Mutational analysis of a nanobody designed against ribosomal protein eS24

The surface covered by the binder on the small ribosomal subunit protein eS24, from the TACK group of archaea, comprised the N-terminal segment, the strand following it, and the end of a helix with its adjoining loop. The binder was a 126-residue nanobody. All structures described here, and all gains, losses and unchanged outcomes, were computed rather than measured.

Target sequence: MMLMQYQVKVLRDVENKVLNRRELILRIHHANTRTPTRAEVRELASSMFSAPQNLIVVRSLKTITGTNVTEAHVHIYRDEKTLEEVEPKHVKIRNFGKREEEKEEGKRAEKKGRK

Starting nanobody: QVQLVETGGGLVQPGGSLRLSCTASGFTFSIASMRWVRQAPGKGLEWLSGISFYSDTATYADSVKGRFTISRDNAKNTLYLQMNSLQPDDTAVYFCAATTFRILGPGEYLPQYDYWGQGTQVTVSS

Folding the sequences together gives this model.
Amino acid sequence: MMLMQYQVKVLRDVENKVLNRRELILRIHHANTRTPTRAEVRELASSMFSAPQNLIVVRSLKTITGTNVTEAHVHIYRDEKTLEEVEPKHVKIRNFGKREEEKEEGKRAEKKGRK
Amino acid sequence: QVQLVETGGGLVQPGGSLRLSCTASGFTFSIASMRWVRQAPGKGLEWLSGISFYSDTATYADSVKGRFTISRDNAKNTLYLQMNSLQPDDTAVYFCAATTFRILGPGEYLPQYDYWGQGTQVTVSS
């Protein structure tokens, strides 16, 4: 299956041993497609760095006005506990939405999209 | 043509071990990010572990961390999953999958294709 055509440059890749996470800065060129969403960036990072999407957080996503270039600041965690303890709540909501209290009503429906 | 072929599945008792292999052909293995995904009966796909071409860093789902070990041998075009301390709820079809890339320059990559193997059955039962 052919993947969405995002050209990716890794500008920074740093292991943060204090927070126990990997910190990445990605430059994404999207010349023939739309501006990437947070979900698409998590999927791209999941594929490229071989990590599950639930351990990947897009901290910021900034498109340079008038260009097809977006810079993404991405955190990859080693486990869910560390992610829950370290990432601010508003960043987790922007990436994953509300989680636990919606699981029972969402059981018959698929996961909602993320922004 | 591209092929991913999983081997090493089978029947094992609780507490036992198995080693899965995934042999790849038809693409450049060393610049592919590889992963293991399983599907238990009546359930959806569960991502288990991955290893990236970019940094060779291994990652694991919480459900298998400490019991499963992913590794790759680029010279043999083979991905491995060592599974220890197997329990009945590890029963599933285990799939090997690959995301391929084109290198455009230093630190610059273009994702190309996502490939899947046919899967190998692992059954953990008394």

Residues were numbered sequentially along each chain, not by an antibody scheme, and belong to the binder unless assigned to the target. Initially, CDR3 ran along the target's N-terminal stretch, with G107, Y109, Q112 and D114 forming backbone-to-backbone hydrogen bonds to target V10, V8, L3 and M1, respectively. CDR1 and CDR2 met the helix end and loop at target S47 to A51. Each variant was built from, and compared with, the best design so far, termed the parent.

1. Predicted affinity after S33K, F53Y and Y113V stood far below that of the parent. S33 had hydrogen-bonded to the backbone of target S47 and M48, F53 had grazed target M48, and Y113 had rested on target M1 and M2. The variant could not be placed reliably. A long lysine may not fit where serine met the helix, but the three effects were not separated.

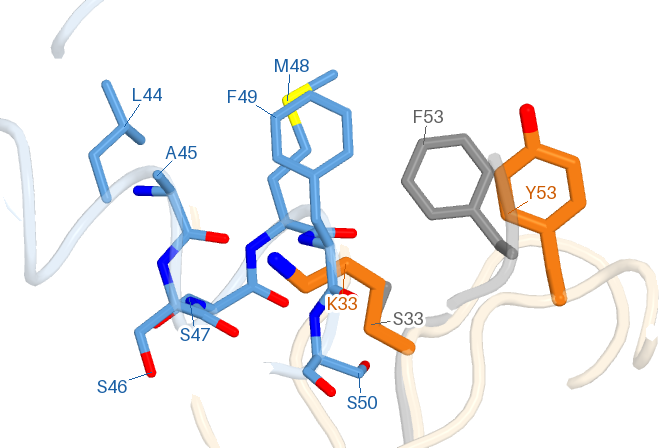
F53Y and S33K are overlaid on the parent's pose near target L44 to S50, with old side chains gray, new ones orange and target residues blue. Here and below, any dashes link polar atoms that lie close in one sampled model; the text counts only contacts that most of the models share.

2. The computed effect of T57S on binding was neutral. Both side chains only brushed target R22, suggesting that the threonine methyl group contributed little. The parent was retained.

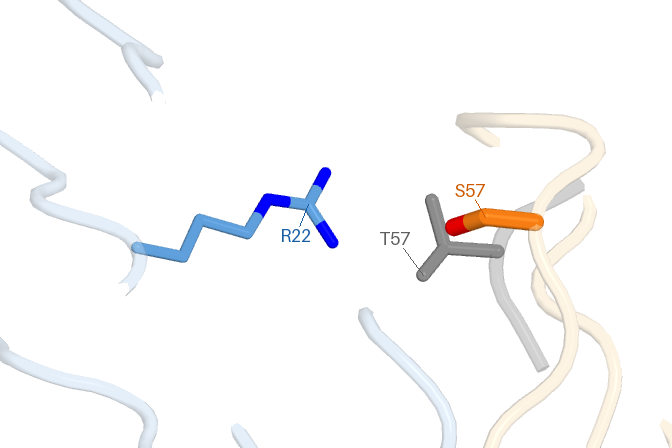
T57S is shown beside target R22.

3. In the predictions, S33D, S52A and Y54R appeared to compromise binding severely. S33 and S52 had hydrogen-bonded to the target backbone at the helix end, while Y54 had lain against target V10 and F49. No dependable complex emerged. Losing serine hydroxyls and placing charges beside backbone carbonyls and nonpolar side chains could each have been costly.

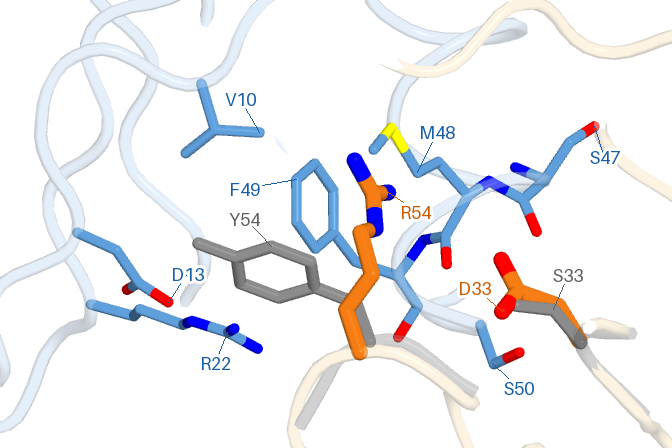
Y54R and S33D are overlaid on the parent's pose near target V10, D13, R22 and S47 to S50.

4. M34L with E108N was predicted to be neutral for binding the target. Position 34 remained marginal to target S50. N108 gained a hydrogen bond and packing with target Q7, which glutamate had scarcely reached, but this brought no evident advantage and neither mutation was kept.

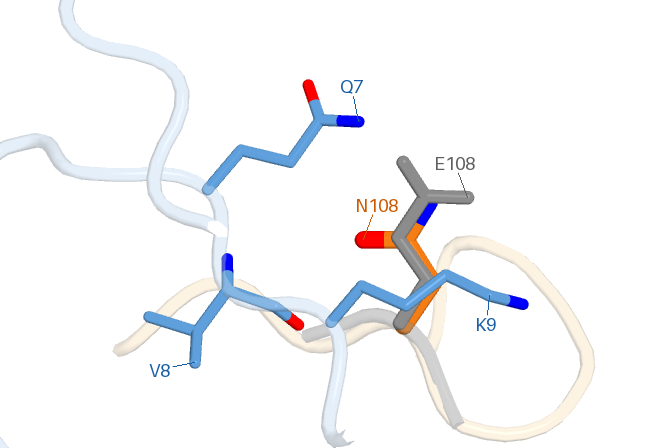
E108N is shown with target Q7, V8 and K9.

5. Y109R appeared highly detrimental to modelled binding. Besides pairing with the backbone of target V8, the tyrosine had packed against target V10 and M48, and with arginine the binder's position became uncertain. This single mutation suggested that the nonpolar patch suited an aromatic ring much better than a flexible, charged side chain.

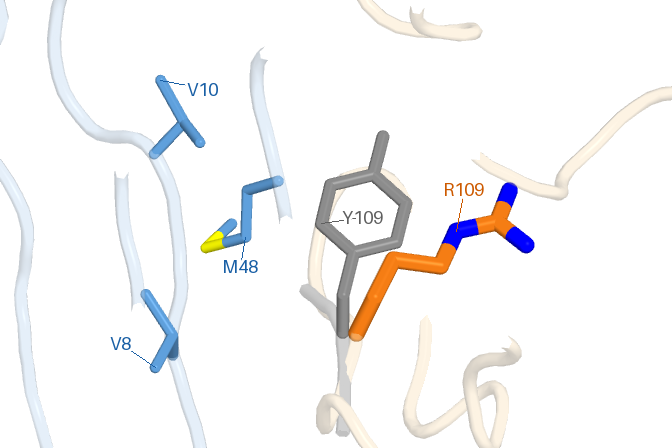
Y109R is shown among target V8, V10 and M48.

6. The variant carrying S52L and Y113R was predicted to engage the target far less strongly than the parent did. S52 had hydrogen-bonded to the backbone of target M48 and touched target F49, while Y113 had covered target M1 and M2. No binding arrangement was well supported. Leucine's bulk and missing hydroxyl, or arginine's charge beside two methionines, may have been responsible.

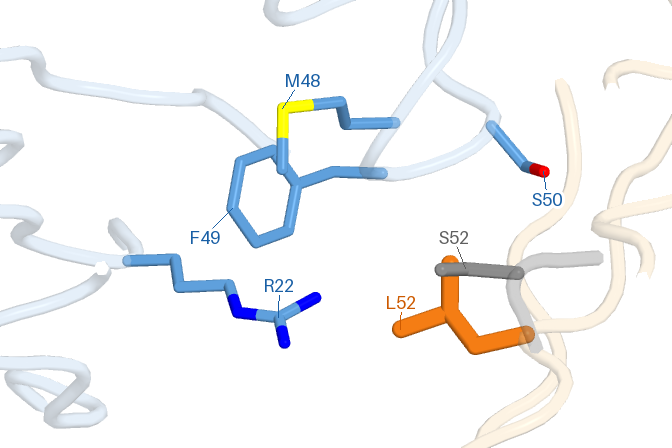
S52L is shown near target R22, M48, F49 and S50.

7. Computed affinity after S55G stood level with that of the parent, which was retained. Glycine gave up the hydrogen bond to target R22, and S33 lost its bond to target S47, so neither interaction seemed essential.

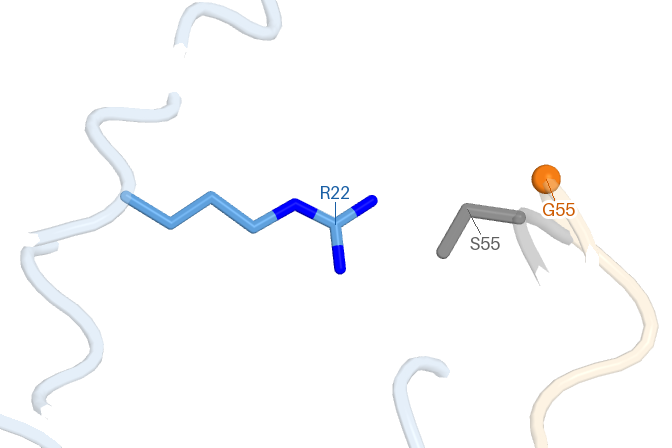
S55G is shown beside target R22.

8. The predicted effect of S52N and F53W on binding was a large reduction. N52 still lay against target F49, but its hydrogen bond moved from the backbone of target M48 to that of F49. W53 lost the light contact that phenylalanine had made with target M48. Larger side chains may have fitted poorly here, although neither was tested alone.

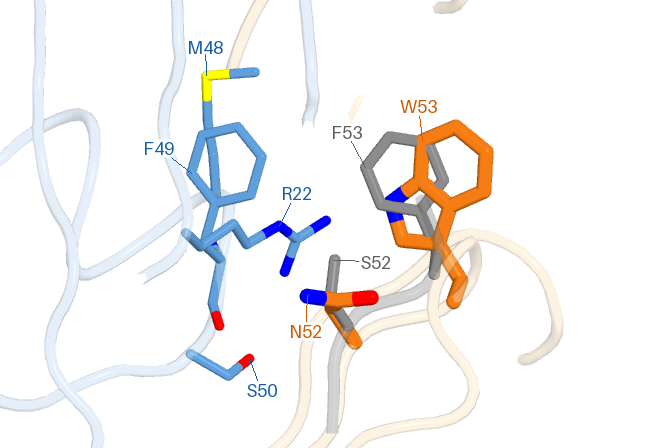
S52N and F53W are shown with target R22 and M48 to S50.

9. In the calculations, S55R with D114E appeared to boost binding, and this variant became the parent. R55 exchanged serine's hydrogen bond to target R22 for packing and a salt bridge with target D13, despite the nearby positive charge of target R22. E114 preserved the backbone bond to target M1. The new charge pair offered a plausible explanation, but its contribution was not isolated.

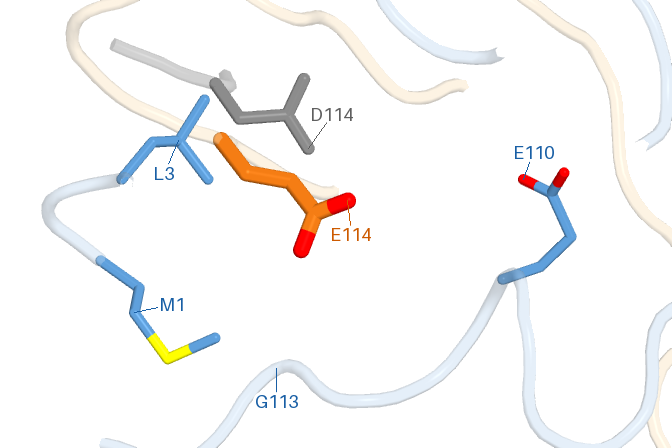
D114E is shown with target M1, L3, E110 and G113.

10. Q112E was expected to be neutral for binding relative to the parent, and was not adopted. The bond to target L3 persisted, as might be anticipated for a contact between backbone atoms, although P111 no longer packed against that residue.

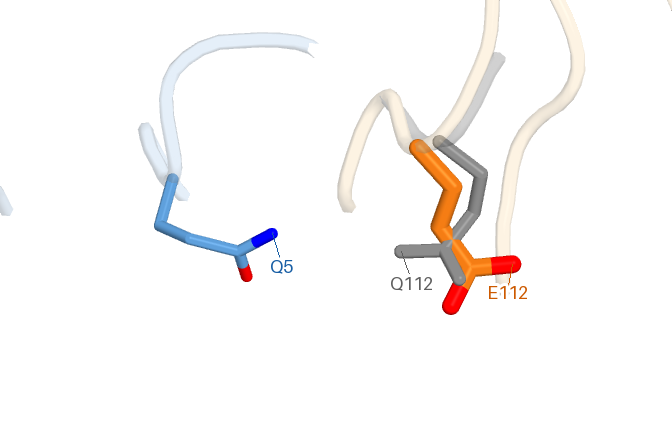
Q112E is shown beside target Q5.

11. G107I with Y109S appeared strongly detrimental to predicted binding. Both positions had paired with the target strand, at V10 and V8, and Y109 had also contacted target M48. The variant yielded no trustworthy placement. Loss of the ring was consistent with the result for Y109R, though the branched isoleucine may also have interfered.

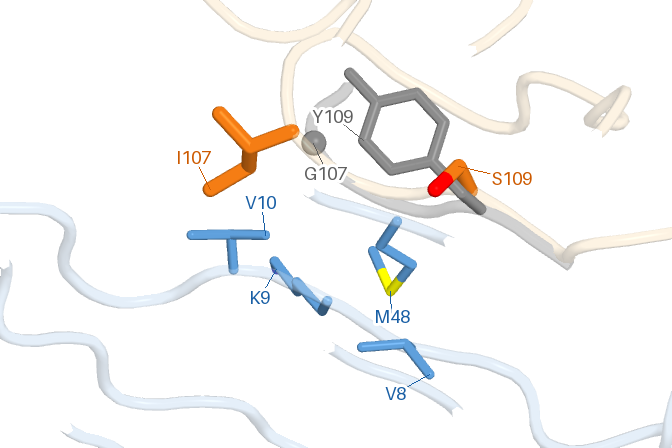
Y109S and G107I are shown against target V8, K9, V10 and M48.

12. The G107D variant was computed to engage the target more strongly than the parent did, and replaced it. Position 107 kept its backbone bond to target V10 and gained no partner, so its own contacts did not explain the improvement. The effect may have been indirect: F53 gained packing with target M48, Y54 with target D13, and the M34 backbone bonded to target S50, while S33 lost its bond to target S47.

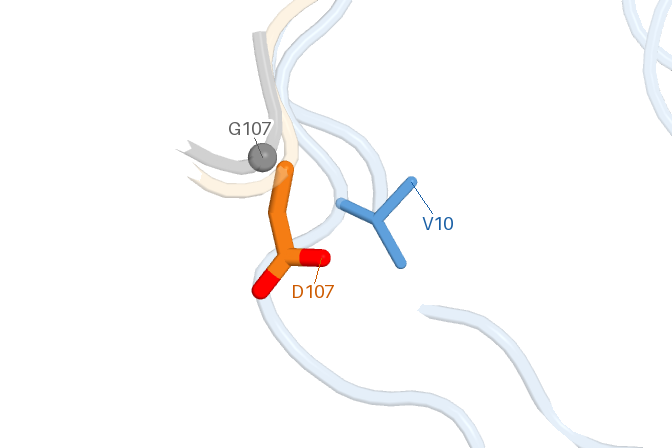
G107D is shown beside target V10.

13. Predicted affinity after T57S, T99D and Q112E stood above that of the parent, and all three were carried forward. Positions 57 and 112 kept their hydrogen bonds to target R22 and L3. Whereas T99 had only rested on target S47, D99 also hydrogen-bonded to it and reached target L3. S33 and F101 gained contacts with target S47, and the P111 backbone bonded to target Q5. T57S and Q112E had each been neutral on earlier parents, which pointed toward T99D without excluding a joint effect.

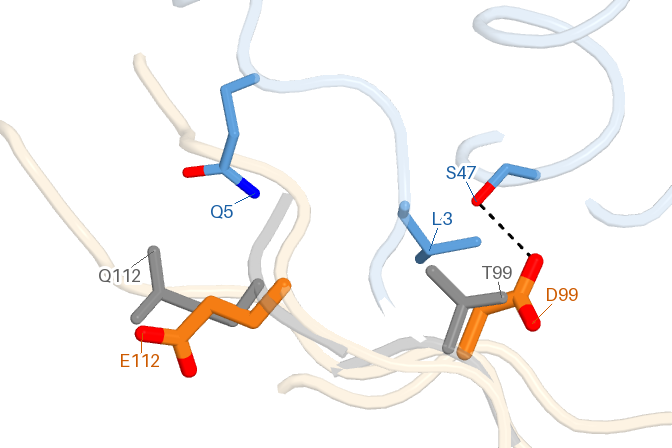
Q112E and T99D are shown with target L3, Q5 and S47.

14. The modelled effect of E114G on binding was neutral, and glutamate was retained. The backbone bond to target M1 survived removal of the side chain, implying that this position acted chiefly through its main chain.

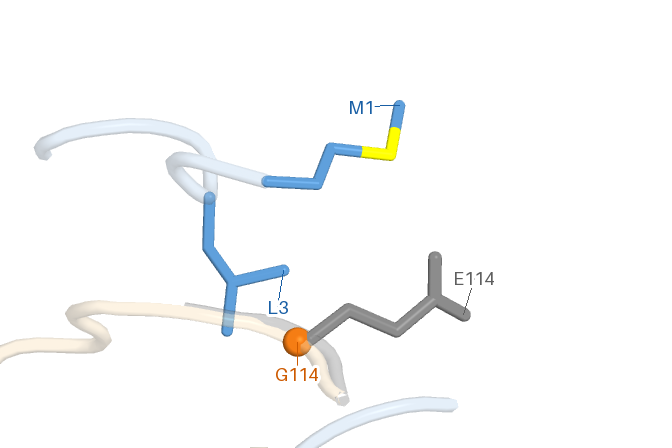
E114G is shown near target M1 and L3.

15. In the predictions, M34Q appeared to be neutral. The Q34 backbone gained a hydrogen bond to target S50, which methionine had hardly contacted, while S52 lost its own bond to that residue and D99 its packing against target S47. These changes may have cancelled, and the parent stood.

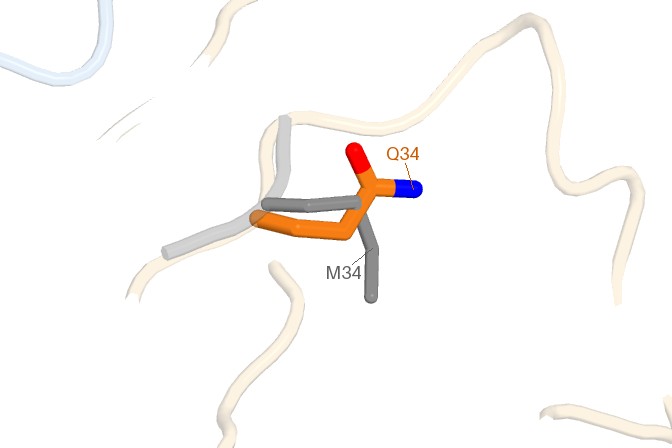
M34Q is shown with no target residue near enough to be drawn.

16. F101L, E112L and E114I together were predicted to be detrimental to binding, and were discarded. L101 lost the phenylalanine's packing against target S47 and M48. Positions 112 and 114 kept their backbone bonds, and I114 added contact with target L3. The missing ring may have outweighed that gain, although the simultaneous removal of two negative charges prevented attribution.

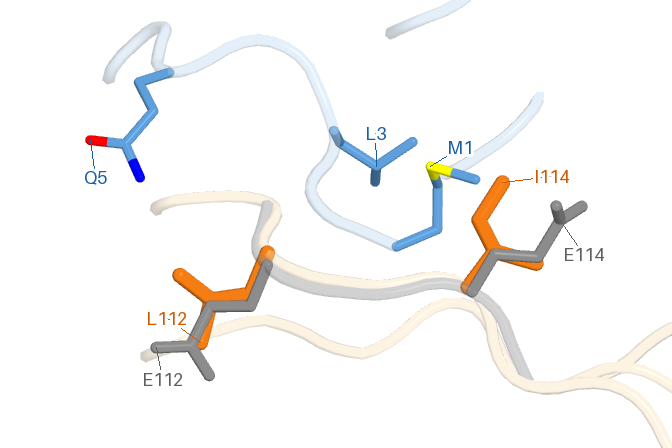
E112L and E114I are shown with target M1, L3 and Q5.

17. D99V with E108Q appeared detrimental to computed binding, leaving the parent in place. V99 still touched target L3 and S47 but lacked the hydrogen bond to the latter, while Q108 stayed against target K9 and gained a bond to target Q7. F53, F101 and P111 each lost a packing contact. A useful polar interaction at position 99 would fit both this result and variant 13, though neither changed that position alone.

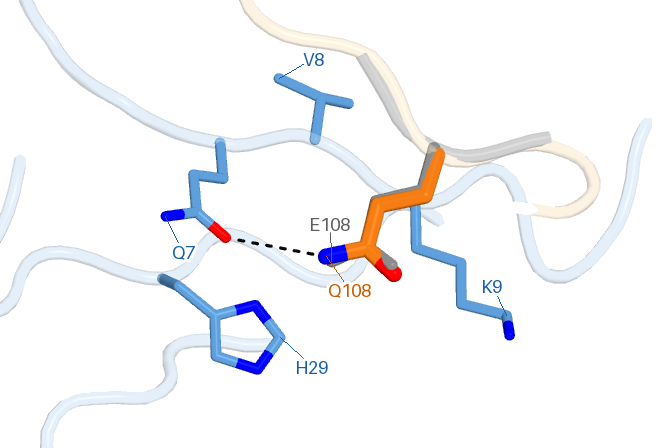
E108Q is shown with target Q7, V8, K9 and H29.

The best design overall was variant 13, which carried S55R, T57S, T99D, G107D, Q112E and D114E. It was predicted to bind far better than the starting nanobody, and its interface was modelled with confidence.

Final nanobody: QVQLVETGGGLVQPGGSLRLSCTASGFTFSIASMRWVRQAPGKGLEWLSGISFYRDSATYADSVKGRFTISRDNAKNTLYLQMNSLQPDDTAVYFCAADTFRILGPDEYLPEYEYWGQGTQVTVSS

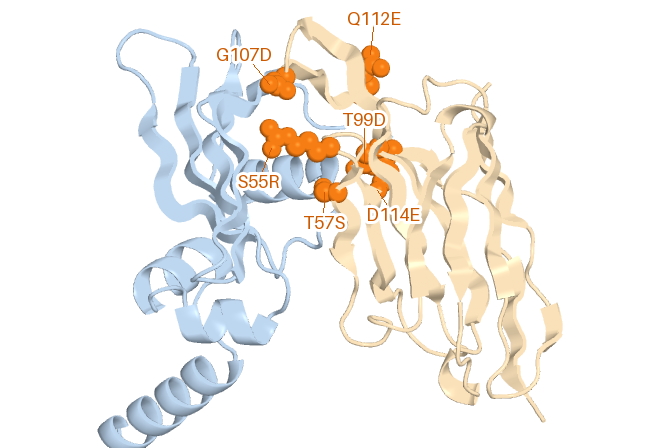
The final complex is shown with the target pale blue, the binder pale orange and the side chains that differ from the start as orange spheres.

Overall, the predictions favored a CDR3 that paired with the target's N-terminal backbone through positions 107, 109, 112 and 114. The clearest side-chain preferences were tyrosine at 109, against target M48, and aspartate at 107, whereas 112 accepted glutamine or glutamate and 114 tolerated even glycine. With less certainty, because the mutations came in groups, they favored arginine at 55 opposite target D13, a hydrogen-bond acceptor at 99 beside target S47, aromatic rings at 54, 101 and 113, and small hydroxyl-bearing residues at 33 and 52 against the helix end. They argued against removing the ring at 109 or crowding the helix end with bulk or charge at 33 and 52, and gave no sign that an extra hydrogen bond from 108 to target Q7 was enough to improve binding.